Client: What is the target, and where is the binder meant to sit?

Consultant: It is an ESAT-6-like protein from Bacillaceae, possibly just one domain of it. The site is a largely hydrophobic surface along its helices.

Client: Here is the target sequence: MAGLIRVTPDELERVAAEYRKAGGDIEGILGHIDGLMVNLDGVWDGEAKGAFFEQYDELKEPFRRMHELMEEIHLQLDSTANALRGADADIASQIRR

And here is the starting minibinder, 63 residues long: MSEEELEFVREVLEKADKDPNDEKSKMAKPFVQLIVMVYESGEGDEEIVKPLVKLVKTFLEDD

Modelled complex:
């Protein structure tokens, strides 16, 4: 069944802003964690340290791709909202003619 | 994220906030905040959330 979608340009832009904010928040906390990893490198003496650092390094690529996806979604939703506004204006203009 | 993983995340945050002497929980808090933020985004659950939970458990269980 096709989904029932009631979407306005304003709703699209609201959702776009949520993706932009989520991406920014994630990037900020990753920067904080990068600083912690530097400190941990100097003070952690456990046997799991090497596996921990390797696993964190391996997560950075999925985070980068997720960040790019969120930015792309944000831009696409804003573009769609602008297109819908233009289409509505065109229809109203034709009716008044 | 499973119920067990949710309980683990809540437990770490609670310890980090309530016990100022629990240094490992305080250091784990940014990682747990990241888990929550990714989970709430709805993206990357299997690719990011589950490995992050494992990473935090590895850190907290190692002495």
């Amino acid at each position: 069944m096709a989904g029932l979608i009631r979407v306005t340009p304003d709703e699209l832009e609201r959702v776009a802003a949520e993706y932009r904010k989520a991406g920014g928040d994630i990037e900020g906390i990753l920067g904080h964690i990068d600083g912690l990893m530097v400190n941990l490198d100097g003070v952690w003496d456990g046997e799991a340290k090497g596996a921990f650092f390797e696993q964190y390094d391996e997560l950075k690529e999925p985070f980068r791709r997720m960040h790019e996806l969120m930015e792309e979604i944000h831009l696409q939703l804003d573009s769609t909202a602008n297109a819908l506004r233009g289409a509505d204006a065109d229809i109203a203009s034709q009716i008044r003619r | 994220m499973s119920e067990e993983e949710l309980e683990f995340v809540r437990e770490v945050l609670e310890k980090a906030d309530k016990d100022p002497n629990d240094e490992k929980s305080k250091m784990a808090k940014p990682f747990v905040q990241l888990i929550v933020m990714v989970y709430e985004s709805g993206e990357g659950d299997e690719e990011i959330v589950k490995p992050l939970v494992k990473l935090v458990k590895t850190f907290l269980e190692d002495d």

Consultant: The binder meets the target mainly through its second and third helices. Every structure and outcome here is a prediction, with no measured affinity behind it. Each mutant of the binder is compared with the parent sequence, meaning the best design up to that point.

Client: Would Lys24Phe be a step backward for this binder?

Consultant: Yes, predicted binding worsens. Lys24, in helix 2, has no lasting contact with the target, and the mutant cannot be placed reliably. No lost contact explains the result.

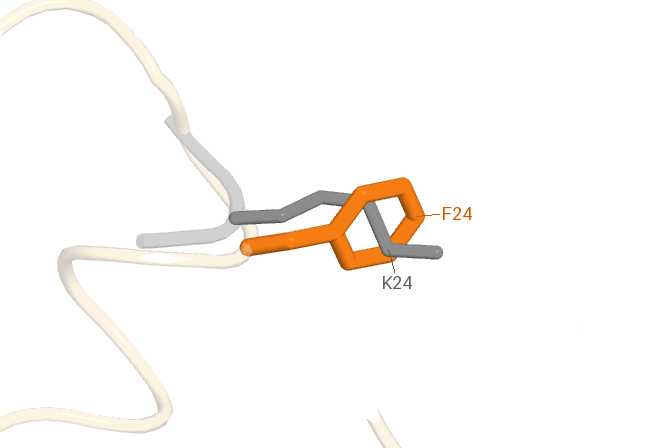
Lys24Phe, with no target residue near enough to draw; close-ups show old side chains in gray, new ones in orange and target residues in blue. Each close-up shows one of several predicted models, with close polar atoms joined by dashes; the text counts only contacts that most of the models share.

Client: Does a mutant with Leu34Gln, Ile48Val, Pro51Val and Leu52Gln gain or lose affinity?

Consultant: It loses predicted affinity, and its position becomes uncertain. Leu34 lies against target Ile29, Leu30, Ile33 and Phe63, while the other three, in helix 3, cover the patch around target Leu59 and Phe63. Polar glutamines probably suit these oily surfaces poorly, though no single mutation can be blamed.

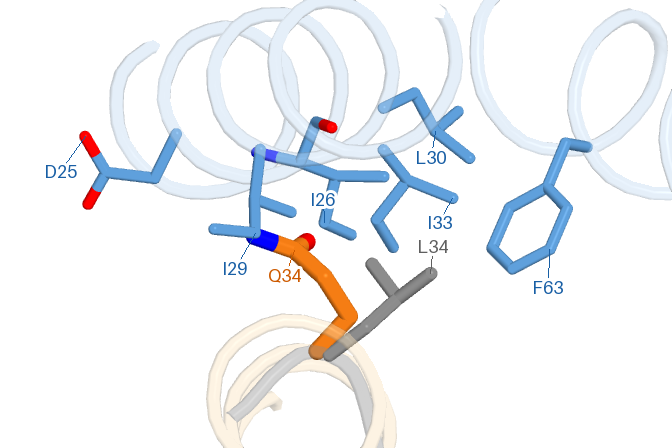
Leu34Gln laid onto the parent's pose, near target Ile29, Leu30, Ile33 and Phe63.

Client: Is binding preserved, improved or reduced following Pro30Asp?

Consultant: Reduced, in the prediction. Pro30 in helix 2 touches target His32, Ile33 and Leu36, and with aspartate no clear binding arrangement emerges. In this parent, a charge may sit badly beside those hydrophobic side chains.

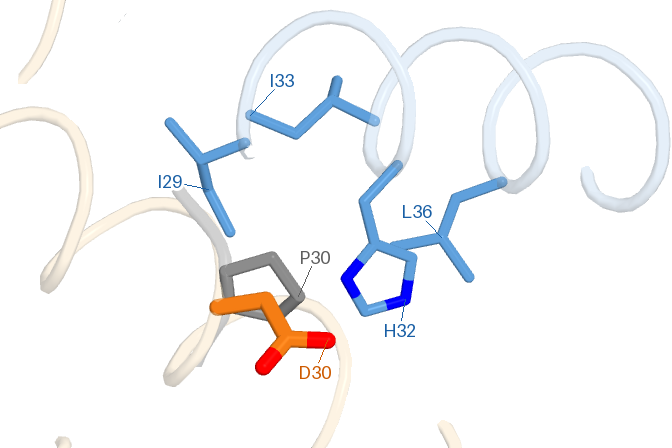
Pro30Asp laid onto the parent's pose, near target Ile29, His32, Ile33 and Leu36.

Client: Could Glu23Asp together with Pro30Asp cost the binder some of its grip?

Consultant: Yes, the modelled grip loosens, again without a dependable placement. Glu23 makes no regular target contact, and shortening it does not rescue Pro30Asp here.

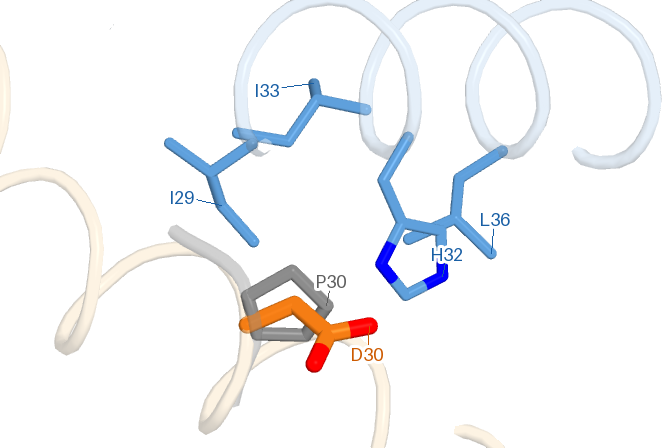
Pro30Asp from this pair, laid onto the parent's pose beside target Ile29, His32, Ile33 and Leu36.

Client: Does Lys50Arg weaken binding?

Consultant: Yes, it is predicted to, and the complex becomes uncertain. Lys50 in helix 3 does not engage the target and arginine keeps its charge, so the contacts offer no explanation.

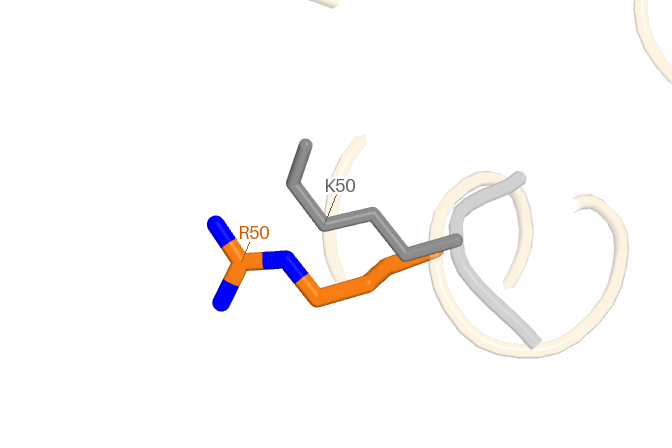
Lys50Arg, with no target residue close enough to show.

Client: Does the mutant with Lys54Thr and Phe59Trp hold on more tightly?

Consultant: Seemingly not; its predicted grip loosens and its placement is doubtful. Lys54 only grazes target Gln55, but Phe59 nestles against target Leu40, Trp44 and Phe52. Tryptophan may be too bulky there, or threonine may unsettle helix 3.

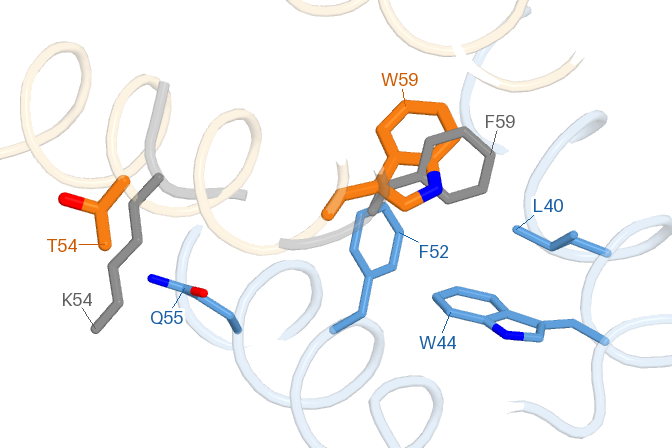
Phe59Trp and Lys54Thr, with target Leu40, Trp44, Phe52 and Gln55.

Client: Would Phe31Leu set the binder back?

Consultant: Yes, computed binding worsens. Phe31 in helix 2 meets target Ile33, Met37 and Phe52, and the leucine mutant finds no convincing fit. Leucine is still hydrophobic, so the ring's size or flat shape probably matters.

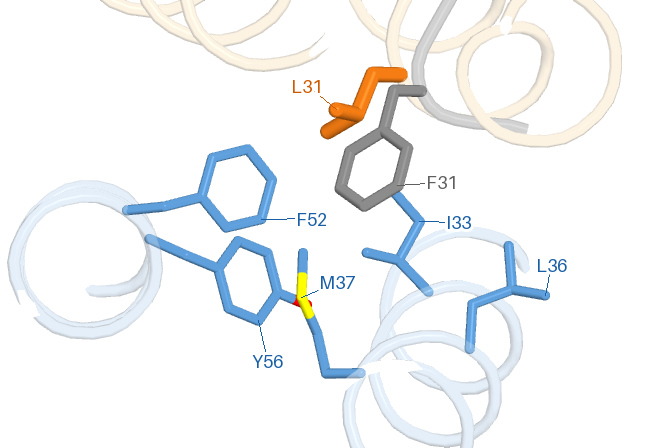
Phe31Leu, with target Ile33, Leu36, Met37, Phe52 and Tyr56.

Client: Do Pro30Asp and Phe59Val together raise or lower affinity?

Consultant: They lower predicted affinity, leaving the binder's position unresolved. Valine offers less surface to target Leu40, Trp44 and Phe52, but Pro30Asp already hurts this parent alone, so valine's share is unknown.

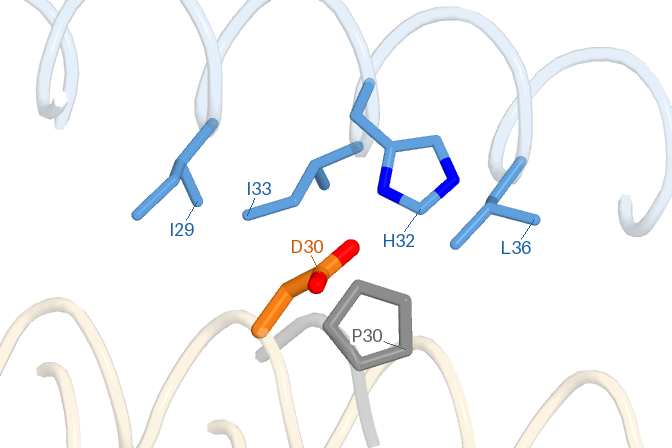
Pro30Asp from this mutant, with target Ile29, His32, Ile33 and Leu36.

Client: Is binding preserved, improved or reduced with Glu23Asp, Met37Ile, Glu43Met and Leu55Glu?

Consultant: Improved, by prediction, and this becomes the parent sequence. In the loop after helix 2, Glu43 touches target Met66 and Met70; methionine keeps both and adds target Tyr19, Leu69 and Ile73. A flexible hydrophobic chain plausibly suits that patch better than a charge. Ile37 retains target Asp25 and Ile26, trading Ile29 for Ala22. Position 55 leaves target Phe52, Gln55 and Tyr56 for Leu59, and Asp23 has no stable partner.

The whole binder also shifts. Its Phe31 exchanges target Met37 and Phe52 for Leu59, its Pro30 leaves target Leu36, and its Met27 reaches target Phe52 and forms a backbone hydrogen bond to target Tyr56. The credit belongs to the four mutations as a set.

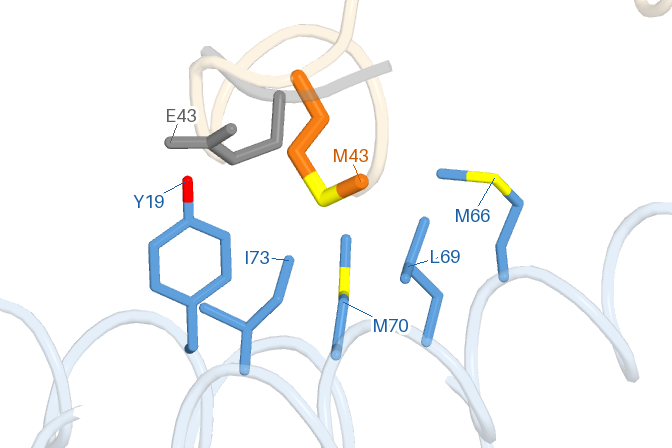
Glu43Met, with the old binder laid onto the new pose beside target Tyr19, Met66, Leu69, Met70 and Ile73.

Client: Could Lys24Phe with Pro30Asp now cost some grip?

Consultant: No, the predicted grip tightens greatly, and both are carried forward. Where Lys24 only brushes target Phe52, Phe24 rests against it. Asp30 keeps proline's contact with target Ile33, adds Ile29 and hydrogen-bonds to His32. Binder Asp23 and Lys26 reach target Leu36, although the Met27 backbone bond disappears.

Each mutation alone hurts the starting design. The shifted pose may give them suitable partners, or they may need each other.

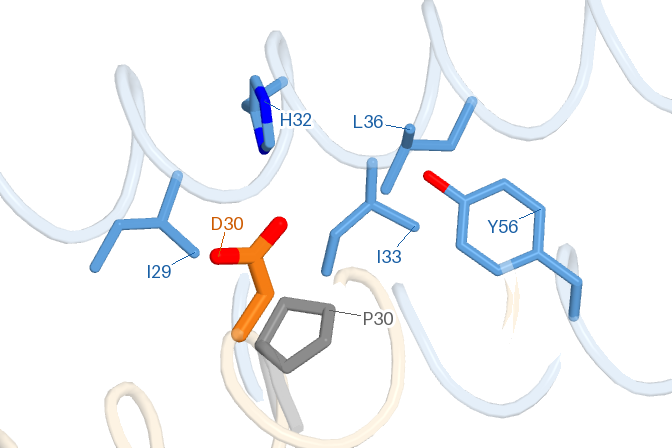
Pro30Asp, with target Ile29, His32, Ile33, Leu36 and Tyr56.

Client: Do Asp23Gly, Asp30His, Phe31Leu and Val38Ile weaken binding?

Consultant: Yes, severely in the prediction, with no trustworthy arrangement left. The mutant replaces the aspartate bonded to target His32 and the ring contacting target Ile33, Tyr56, Leu59 and Phe63. Glycine may also loosen helix 2, and isoleucine may crowd target Phe63 and Met66. Any of these could contribute.

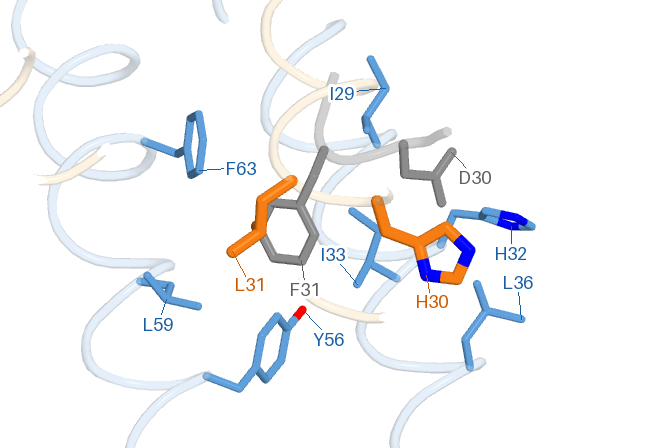
Phe31Leu and Asp30His, with target His32, Ile33, Tyr56, Leu59 and Phe63.

Client: Does the Leu52Gln mutant hold the target more tightly?

Consultant: Seemingly not; its modelled grip loosens sharply. Leu52 covers target Pro62 and Phe63, whereas glutamine keeps no stable contact. Binder Phe31, Leu34 and Val56 lose contacts too, while binder Met1 and Glu5 arrive at the patch around target Phe63. That rearrangement from a lone mutation suggests the leucine is a hydrophobic anchor.

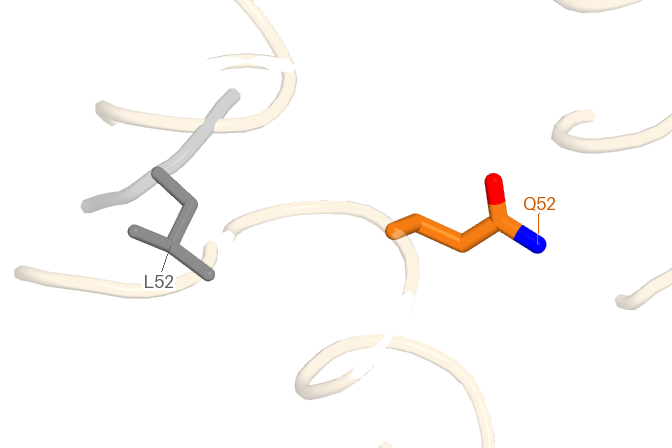
Leu52Gln, with the old binder laid onto the new pose and no target residue near enough to draw.

Client: Would Asp30Asn with Ile37Ala be a step backward?

Consultant: Yes, predicted binding is far worse, and the binder has no clear seat. Asparagine lacks the charge that may strengthen the bond to target His32, and alanine has less reach toward target Ala22, Asp25 and Ile26. The two effects cannot be separated.

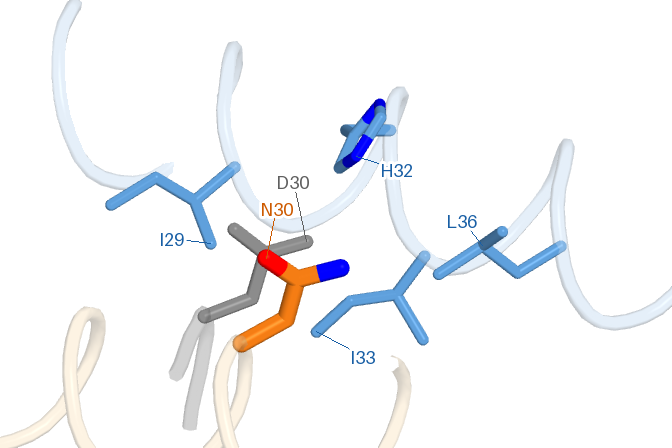
Asp30Asn, with target Ile29, His32, Ile33 and Leu36.

Client: Does Asp63Tyr gain or lose affinity?

Consultant: It gains predicted affinity and joins the parent sequence. At the binder's C-terminus, Asp63 touches target Phe52, but tyrosine has no persistent target contact. Removing a charge beside that ring might help, though the contacts do not really account for the gain.

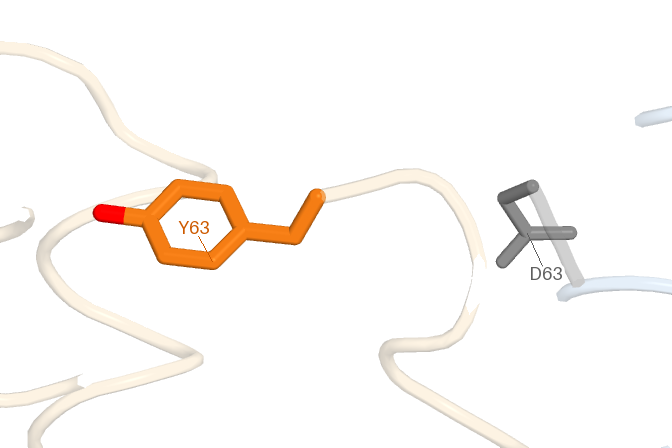
Asp63Tyr, with the old binder laid onto the new pose and no target residue within drawing range.

Client: Is binding preserved, improved or reduced following Met43Phe?

Consultant: Preserved, as modelled, so methionine stays. Phenylalanine keeps target Tyr19, Met66, Leu69 and Met70 but misses Ile73. This patch appears to accept either large hydrophobic side chain.

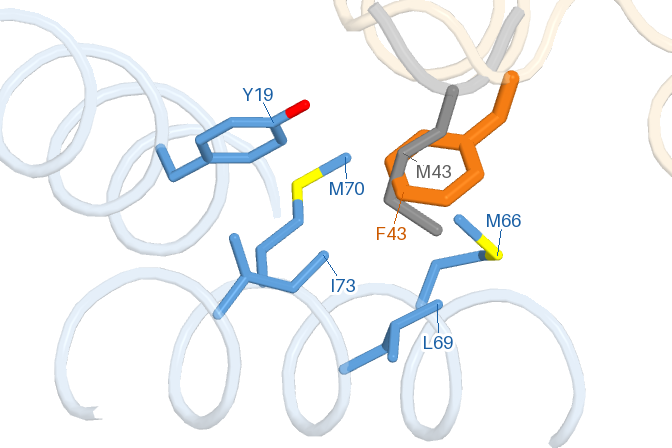
Met43Phe, with target Tyr19, Met66, Leu69, Met70 and Ile73.

Client: Could Ile35Val and Ile37Leu cost some grip?

Consultant: Yes, the computed grip loosens. Yet Val35 meets target Phe63, which Ile35 only skims, Leu37 retains target Ala22, Asp25 and Ile26, and binder Phe24 gains target Trp44. The contacts leave the decline unexplained; finer differences in shape may matter.

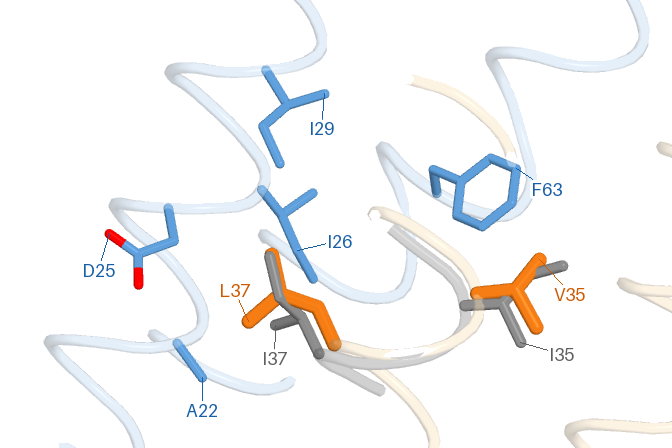
Ile37Leu and Ile35Val, with target Ala22, Asp25, Ile26, Ile29 and Phe63.

Client: Do Asp30Tyr, Phe31Tyr, Leu34Val and Val56Met weaken binding?

Consultant: Yes, predicted binding falls steeply, and no reliable complex emerges. Tyr30 replaces the partner of target His32, and Tyr31 brings a hydroxyl to a mostly hydrophobic patch. Val34 shortens the side chain facing target Ile26, Ile29, Leu30 and Phe63, while Met56 lengthens the one against target Leu59 and Phe63. Together they probably spoil the central fit.

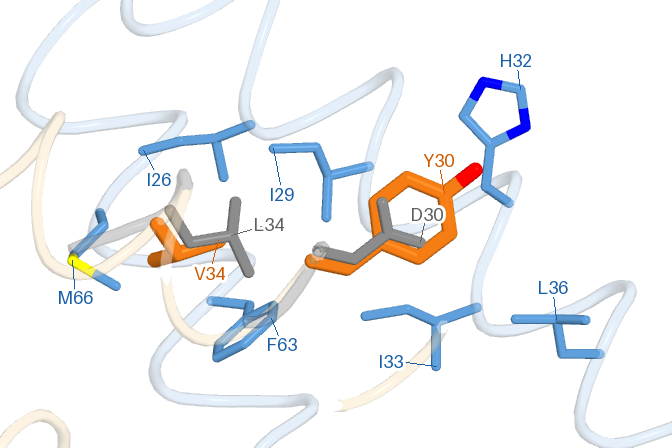
Leu34Val and Asp30Tyr, with target Ile26, Ile29, His32, Ile33 and Phe63.

Client: Does the mutant with Gln33Asp and Val38Thr hold on more tightly?

Consultant: Seemingly not; its predicted grip is much looser and its location uncertain. Gln33 has only glancing contact with target Ile29, while Val38 sits against target Phe63 and Met66. Threonine is similar in shape but puts a hydroxyl on that oily surface, and aspartate may destabilize helix 2. Either could be responsible.

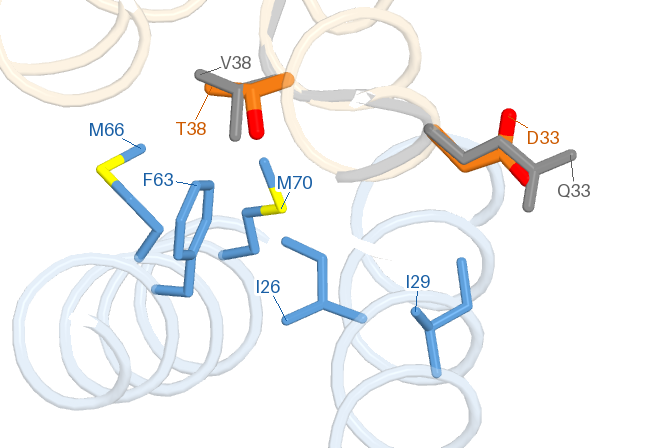
Val38Thr and Gln33Asp laid onto the parent's pose, near target Ile26, Ile29, Phe63, Met66 and Met70.

Client: Which design comes out best overall?

Consultant: The one carrying Glu23Asp, Lys24Phe, Pro30Asp, Met37Ile, Glu43Met, Leu55Glu and Asp63Tyr. It is predicted to bind far better than the starting design, and its interface is modelled with confidence.

Its sequence is: MSEEELEFVREVLEKADKDPNDDFSKMAKDFVQLIVIVYESGMGDEEIVKPLVKEVKTFLEDY

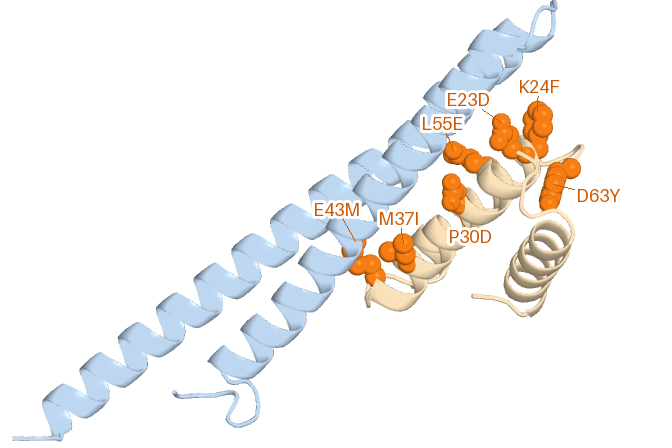
The whole final complex, with the target in pale blue, the binder in pale orange and side chains that differ from the start as orange spheres.

Client: So what does this target want from a binder?

Consultant: The predictions favor a continuous hydrophobic face around target Phe63, supplied by binder Phe31, Leu34, Val38, Leu52 and Val56. Single mutations support leucine at 52 and, in the starting design, an aromatic ring at 31. The evidence for the others comes from contacts and combined mutations.

At one end, they favor a large hydrophobic side chain, methionine or phenylalanine, at binder position 43, against target Tyr19, Met66, Leu69 and Met70, with binder Ile37 nearby on target Ile26. At the other, binder Phe24, Met27 and Phe59 gather around target Phe52. Along the edge, binder Asp30 hydrogen-bonds to target His32, although Asp30 and Phe24 are favored only as a pair and after the pose shifts.

The predictions argue against putting polar groups into the hydrophobic face, shrinking its central side chains, or assuming that a conservative swap is harmless. They also warn against judging a mutation apart from its parent sequence, since what hurts one design can be part of a large gain in another.